Shaping a minibinder against a hemerythrin-like protein

We start with a 64-residue helical minibinder lying across the helices of its target, a hemerythrin-like domain-containing protein from Bacteroidota, or possibly one domain of it. Nothing here has been made or tested, and every structure and binding effect is a prediction.

The target: MKRTSQLLPVSREHHFGLLFCWKIRQGIKKSIAVERMLKYLKFFFDGHLKEHFADEERLLFTDRADTLVQAAISHHIALCREIESLLNSAGTVKPEQLGRLADKLDEHIRFEERTLFPHLEQVLPAGQLDVIGEKLHDHNRDVFIDIYPDEFWLNQSASL

The starting binder: QEDSEEEEEELLEMLFDMDPEELHKLLEPVVDYKENGASLEEIKAQMSPQQFEIFLFLYDDLFV

Structure prediction before any mutation:
Amino acid sequence: MKRTSQLLPVSREHHFGLLFCWKIRQGIKKSIAVERMLKYLKFFFDGHLKEHFADEERLLFTDRADTLVQAAISHHIALCREIESLLNSAGTVKPEQLGRLADKLDEHIRFEERTLFPHLEQVLPAGQLDVIGEKLHDHNRDVFIDIYPDEFWLNQSASL
Amino acid sequence: QEDSEEEEEELLEMLFDMDPEELHKLLEPVVDYKENGASLEEIKAQMSPQQFEIFLFLYDDLFV
Repeated sequence: MKRTSQLLPVSREHHFGLLFCWKIRQGIKKSIAVERMLKYLKFFFDGHLKEHFADEERLLFTDRADTLVQAAISHHIALCREIESLLNSAGTVKPEQLGRLADKLDEHIRFEERTLFPHLEQVLPAGQLDVIGEKLHDHNRDVFIDIYPDEFWLNQSASL
Repeated sequence: QEDSEEEEEELLEMLFDMDPEELHKLLEPVVDYKENGASLEEIKAQMSPQQFEIFLFLYDDLFV
């Protein structure tokens, strides 16, 4: 199902999350030191994901009686708690924990795109969807720039 | 502009329909080709036109 133009700004941002998951999976596959991946996680969380979740909850996930909205908010809470736990316990984090985080974030994004957003596009009155779309477009970022110096997800020419 | 947004909507739908393994396959050229200097034409030849548009959409976010 095509995304309506009103929700396009939040859907566009989801590609950063899918890339995050892919980058972490690359780091795990390459046996990259967990510390390097955690630093990227902190960059991504602080620079993008936290605000992305907050914007969705403030601007889009307003009907708190809607059970699919409740599920998305529960996912946000669980993901944020897990990320904060990993960052606060950096010395004991294992690669498998980062892999599970990536799996959960990937599943959450796909839940929003495949289930929640189509549902909201159907149940929200068109006038309300338009107001949400205006707010999302006006919140038009200055803009997470996913440029990170430690490109651990790429092959390094000297280390192959 | 509605036509530009409609194209982006289709591209994002295709991206979100990919499972993690499909996305991995799509991005595999990025891992080696920046290091090895592969051309965008060589990458384009390995995928469908729609896959290549998704690849280009993601490409700028993968490199410093």

The binder's first helix runs along the target's N-terminal stretch, with L12 against target S11 and R12, and F16 reaching target H14, L18 and E113. Its second and fourth helices meet around target L19 and W22 and extend to the target's C-terminal loop. Each round makes a change to the incumbent, the best design so far.

Round 1. P29G, in the binder's second helix, is predicted to boost binding. Neither proline nor glycine holds a steady contact with the target here, but the surroundings shift. Binder P20 now meets target R110, L23 meets target L18, and E5 forms a salt bridge with target R12, while some fourth-helix contacts drop away. Removing a rigid proline may let the helix settle differently. We carry G29 forward.

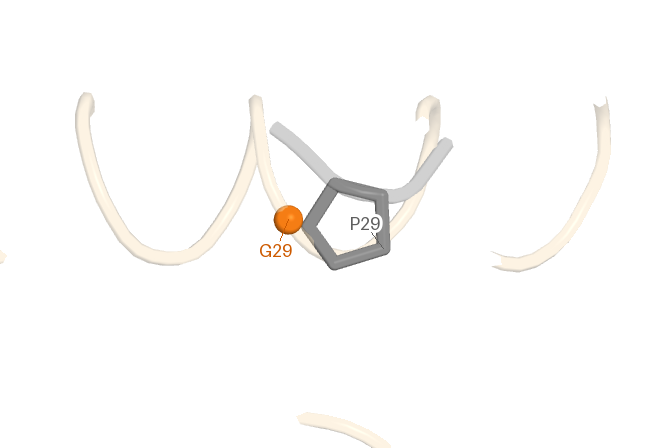
P29G, with no target residue near enough to draw; in the close-ups the old side chain is gray, the new one orange and target residues blue. Here and below, any dashes link polar atoms that lie close in one sampled model; the text follows the consensus of the predictions, so the two can differ.

Round 2. L62V, in the fourth helix, is computed to be unfavorable. Leucine rests against target W22, whereas valine touches target L19 instead. The shorter side chain probably cannot reach the tryptophan's broad, nonpolar ring. We keep leucine.

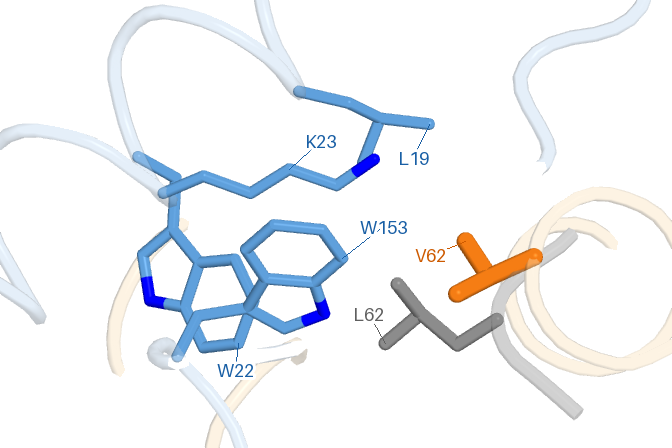
L62V beside target L19, W22, K23 and W153.

Round 3. With L27I, in the second helix, predicted binding hardly moves. Both isomers lie against target L19 and W22, so this patch seems to accept either shape, although the distant salt bridge from binder E5 is lost. With no clear gain, the incumbent stays.

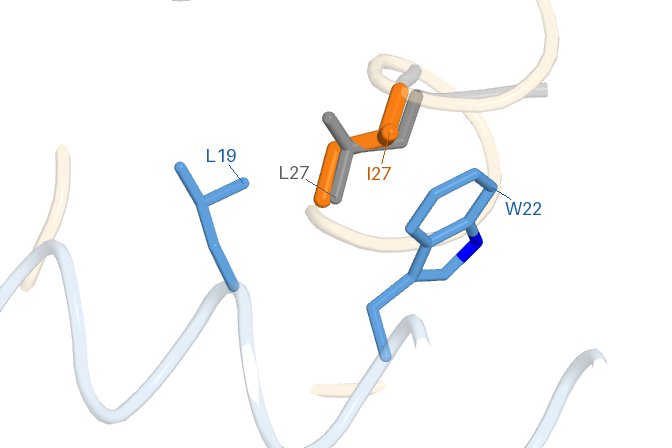
L27I beside target L19 and W22.

Round 4. K34M, further along that helix, is predicted to diminish binding. In the incumbent the lysine has no steady partner on the target, and methionine finds none. Elsewhere, binder E5 loses its salt bridge and E8 and P20 gain contacts, which leaves the decline without a clear explanation. K34 remains.

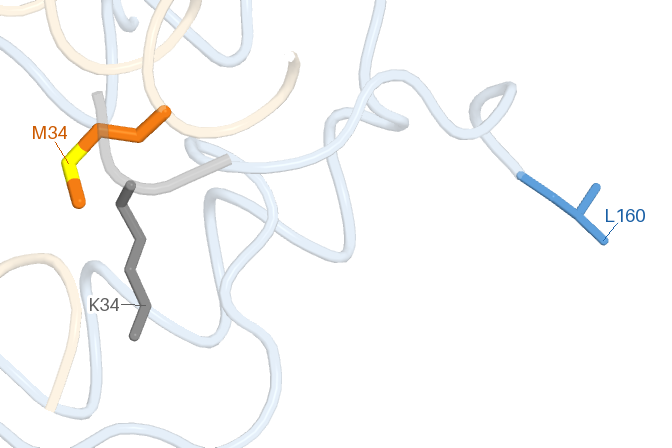
K34M near target L160.

Round 5. L12I, in the first helix, is computed to be strongly unfavorable. Leucine spans target S11, R12 and H15; isoleucine keeps S11 and picks up L8, but lets go of R12 and H15. Nearby, binder F16 loses target S11 and D17 loses its backbone hydrogen bond to target R114. Isoleucine branches right next to the backbone, which may suit both the helix and this site poorly. We set it aside.

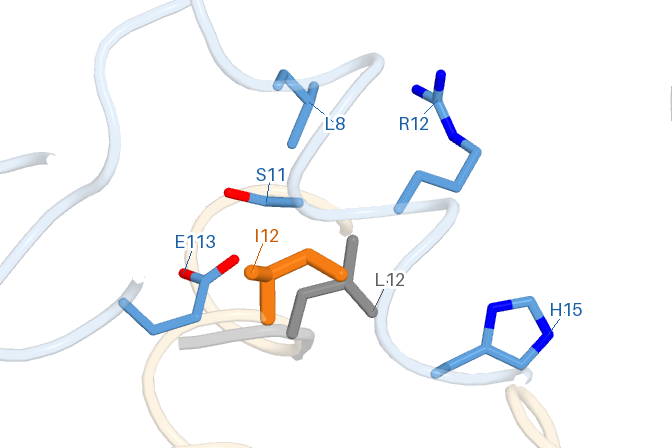
L12I among target L8, S11, R12, H15 and E113.

Round 6. For P20R, at the start of the second helix, the prediction is a boost in binding. Proline touched target R110. Arginine instead lies along target D103 and D106 and forms a salt bridge with D103, while binder M18 adds a backbone hydrogen bond to target R114. A long, positive side chain suits this acidic patch, apparently enough to outweigh the like charge of target R25 nearby. The incumbent now carries P29G+P20R.

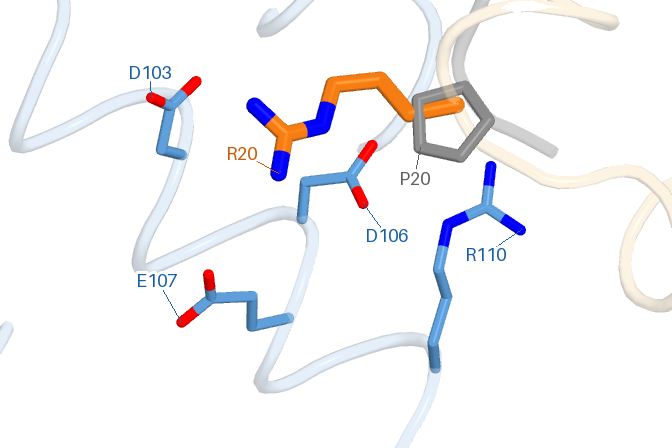
P20R with target D103, D106, E107 and R110.

Round 7. L27Y is predicted to diminish binding sharply. Tyrosine still touches target L19 and W22, as leucine does, but the binder's fourth helix is disturbed: F57 loses target H15, D61 loses target L19, and L62 moves from target W22 to L19. The likely trouble is a bulky ring crowding its neighbors. Leucine stays.

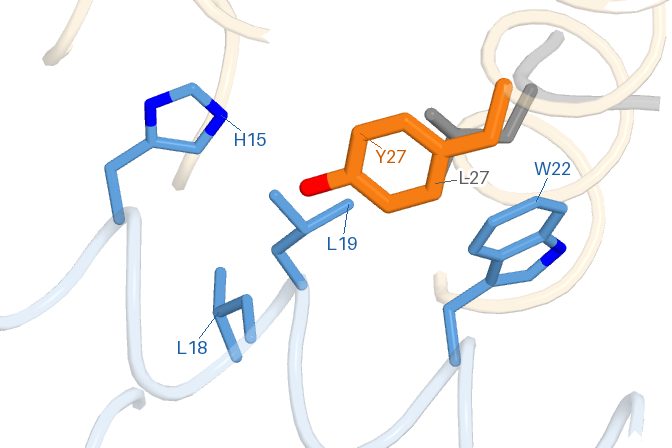
L27Y with target H15, L18, L19 and W22.

Round 8. The calculation finds F63L, near the binder's C-terminus, unfavorable. Phenylalanine leans on target L154, and leucine makes no lasting contact. Binder E35 and V64 pick up contacts with the target, but these seem not to replace the reach of the ring. We keep F63.

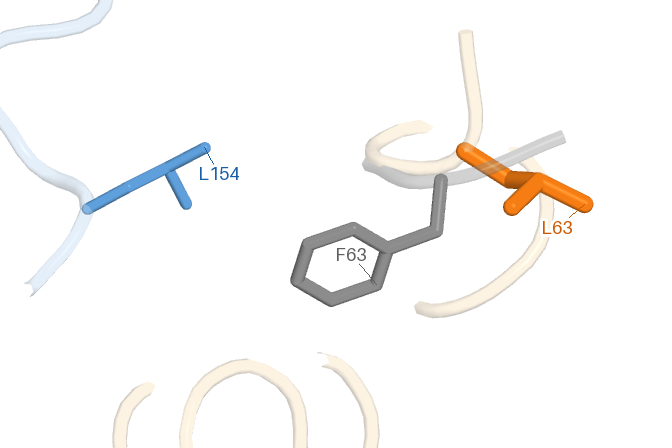
F63L next to target L154.

Round 9. E13K, in the first helix, is computed to be roughly neutral. Neither side chain engages the target steadily in this pose, which may be why reversing the charge matters so little. The incumbent is unchanged.

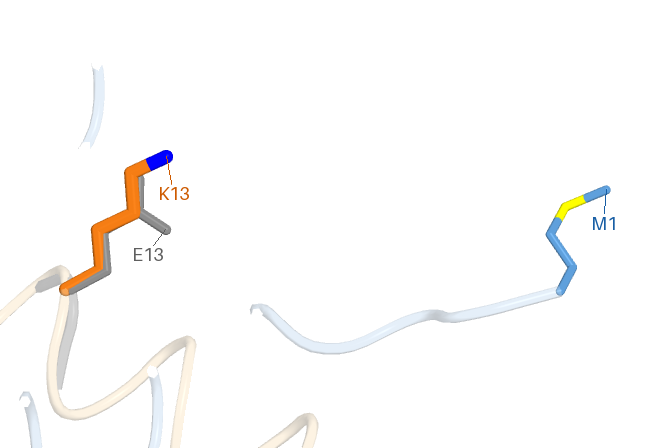
E13K near target M1.

Round 10. E13M brings a large drop in predicted binding. Methionine has no steady target contact either, yet the whole binder takes a different pose. Local contacts do not explain this; perhaps replacing an exposed charge with a nonpolar group favors another arrangement. We retain E13.

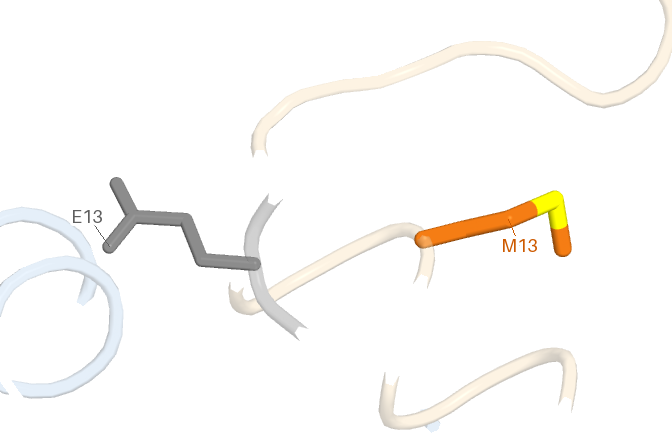
E13M with the two binder models superimposed, and no target residue near enough to draw.

Round 11. E9A, a turn earlier in the helix, leaves predicted binding about where it was. Glutamate hydrogen-bonds to the side chain of target T4 and the backbone of T4 and S5, while alanine only grazes target T4 and L8. Those bonds look useful, but seem to add little, perhaps because water can satisfy the same groups. The incumbent holds.

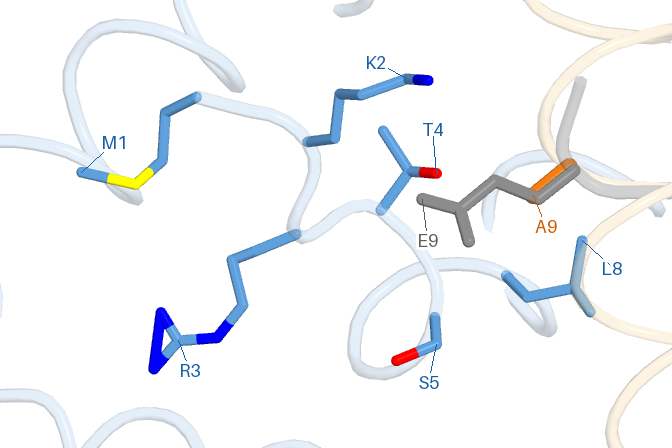
E9A with target M1 through S5 and L8.

Round 12. At the same position, E9V is computed to be highly unfavorable. Valine has no steady target contact, and the binder shifts to another pose. Lost hydrogen bonds are unlikely to be the reason, since alanine gives them up too. Valine's branch beside the backbone, awkward in a helix, is a more plausible cause. We discard it.

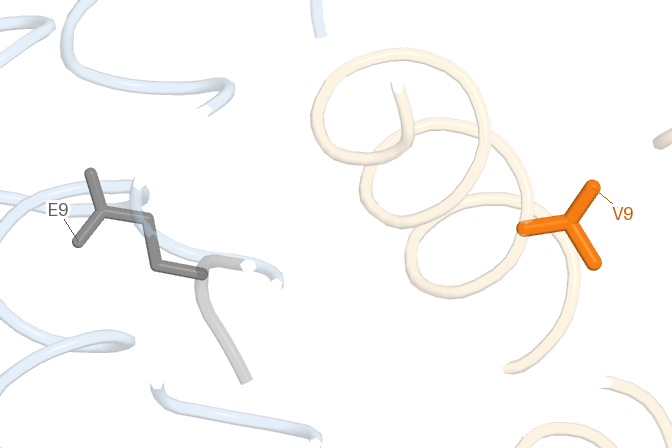
E9V with the two binder models superimposed, and no target residue within drawing range.

Round 13. E35Q, in the second helix, makes little computed difference. Glutamine keeps the contact with target N155 and the hydrogen bond to its backbone. It loses the side-chain hydrogen bond and the touch on target L160, while binder N36 gains a bond to N155. The negative charge therefore seems dispensable, but we stay with E35.

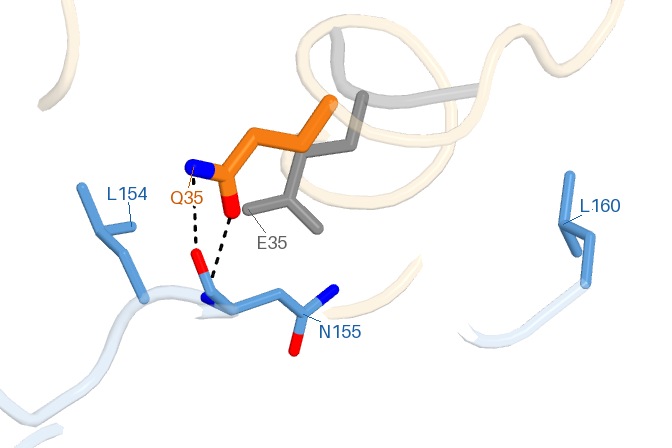
E35Q beside target L154, N155 and L160.

Round 14. E9K is predicted neither to boost nor to diminish binding appreciably. Lysine rests against target S5 and makes none of glutamate's hydrogen bonds. Like alanine and glutamate, it is comfortable in a helix, which fits the idea that shape matters more than charge here. The change is not kept.

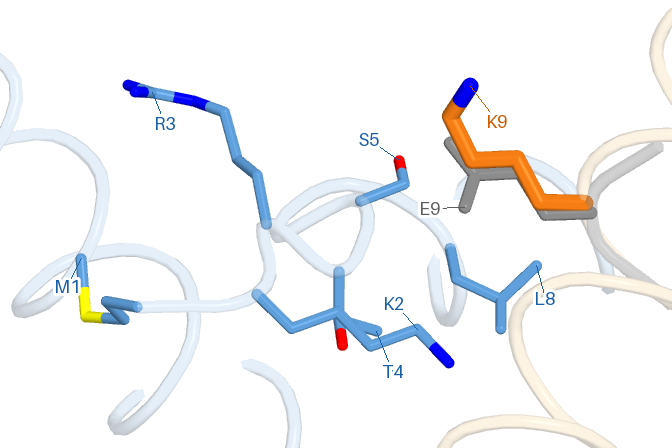
E9K with target M1 through S5 and L8.

Round 15. L27T comes out about even in predicted binding. Threonine keeps target W22 but gives up L19, which binder L62 now touches. That neighbor may be covering the gap, so a smaller residue appears easier to accommodate here than a larger one. L27 stays.

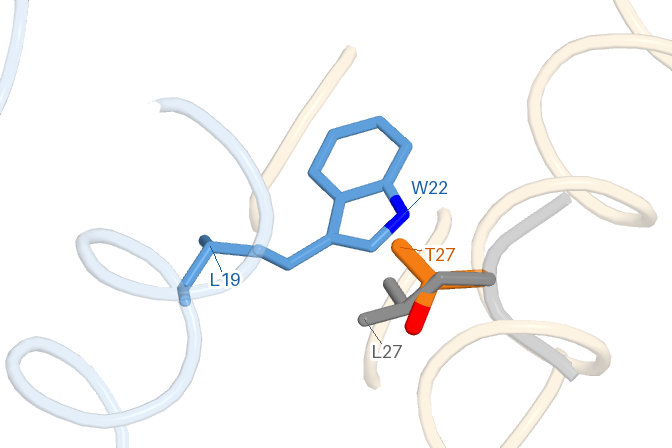
L27T beside target L19 and W22.

Round 16. E13R is computed to be essentially neutral. Arginine, like glutamate, finds no steady partner on the target. Every charged residue tried here fares about equally, suggesting that the position needs a water-friendly side chain of either sign. The incumbent stands.

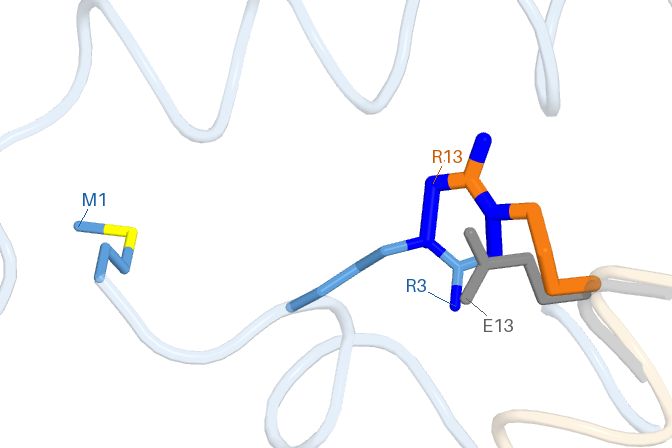
E13R near target M1 and R3.

Round 17. L12V is predicted to diminish binding. Valine touches target R3, L8 and S11 but, like isoleucine, loses R12 and H15, and binder F16 also slips off target H15. Both substitutes branch beside the backbone, so leucine's more distant branch is probably what fits. The contacts do not show why valine costs less than isoleucine. We keep leucine.

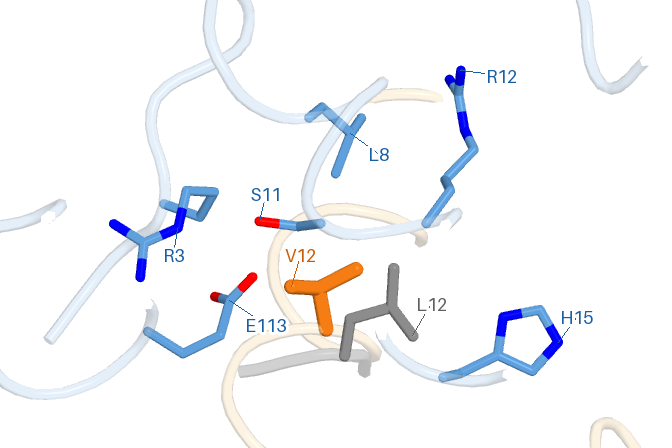
L12V among target R3, L8, S11, R12, H15 and E113.

The best design overall is P29G+P20R, computed to be far more favorable than the start, with a confidently predicted interface.

Its sequence: QEDSEEEEEELLEMLFDMDREELHKLLEGVVDYKENGASLEEIKAQMSPQQFEIFLFLYDDLFV

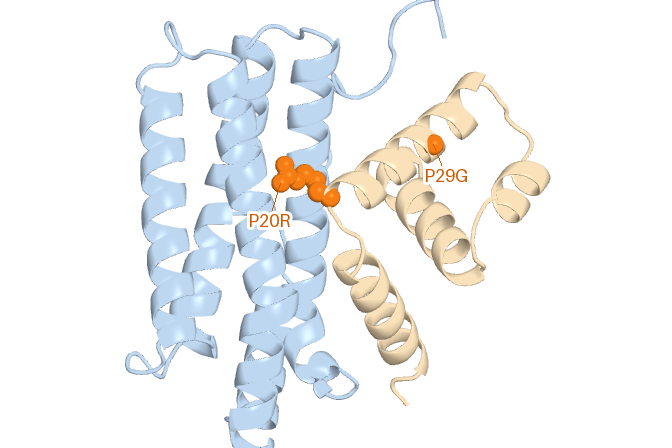
The final complex, with the target pale blue, the binder pale orange and the side chains that differ from the start as orange spheres.

So what does this target want? The predictions favor nonpolar side chains of the right reach: leucine at binder position 12 against target S11, R12 and H15, leucine at 62 against target W22, and phenylalanine at 63 against target L154. Binder F16 sits among target H14, H15, L18 and E113, though it was never varied. At the edge of the interface, they favor arginine at binder position 20, facing target D103 and D106, and away from it, glycine over proline at 29.

Other binder positions are more forgiving in the models. Position 27 accepts leucine, isoleucine or threonine against target W22, 9 accepts glutamate, alanine or lysine, 13 takes either charge, and 35 takes glutamate or glutamine. The predictions argue against valine or isoleucine at 12, valine at 9, a bulky tyrosine at 27, smaller side chains at 62 and 63, and methionine in place of the charged residues at 13 and 34, even though those have no steady hold on the target.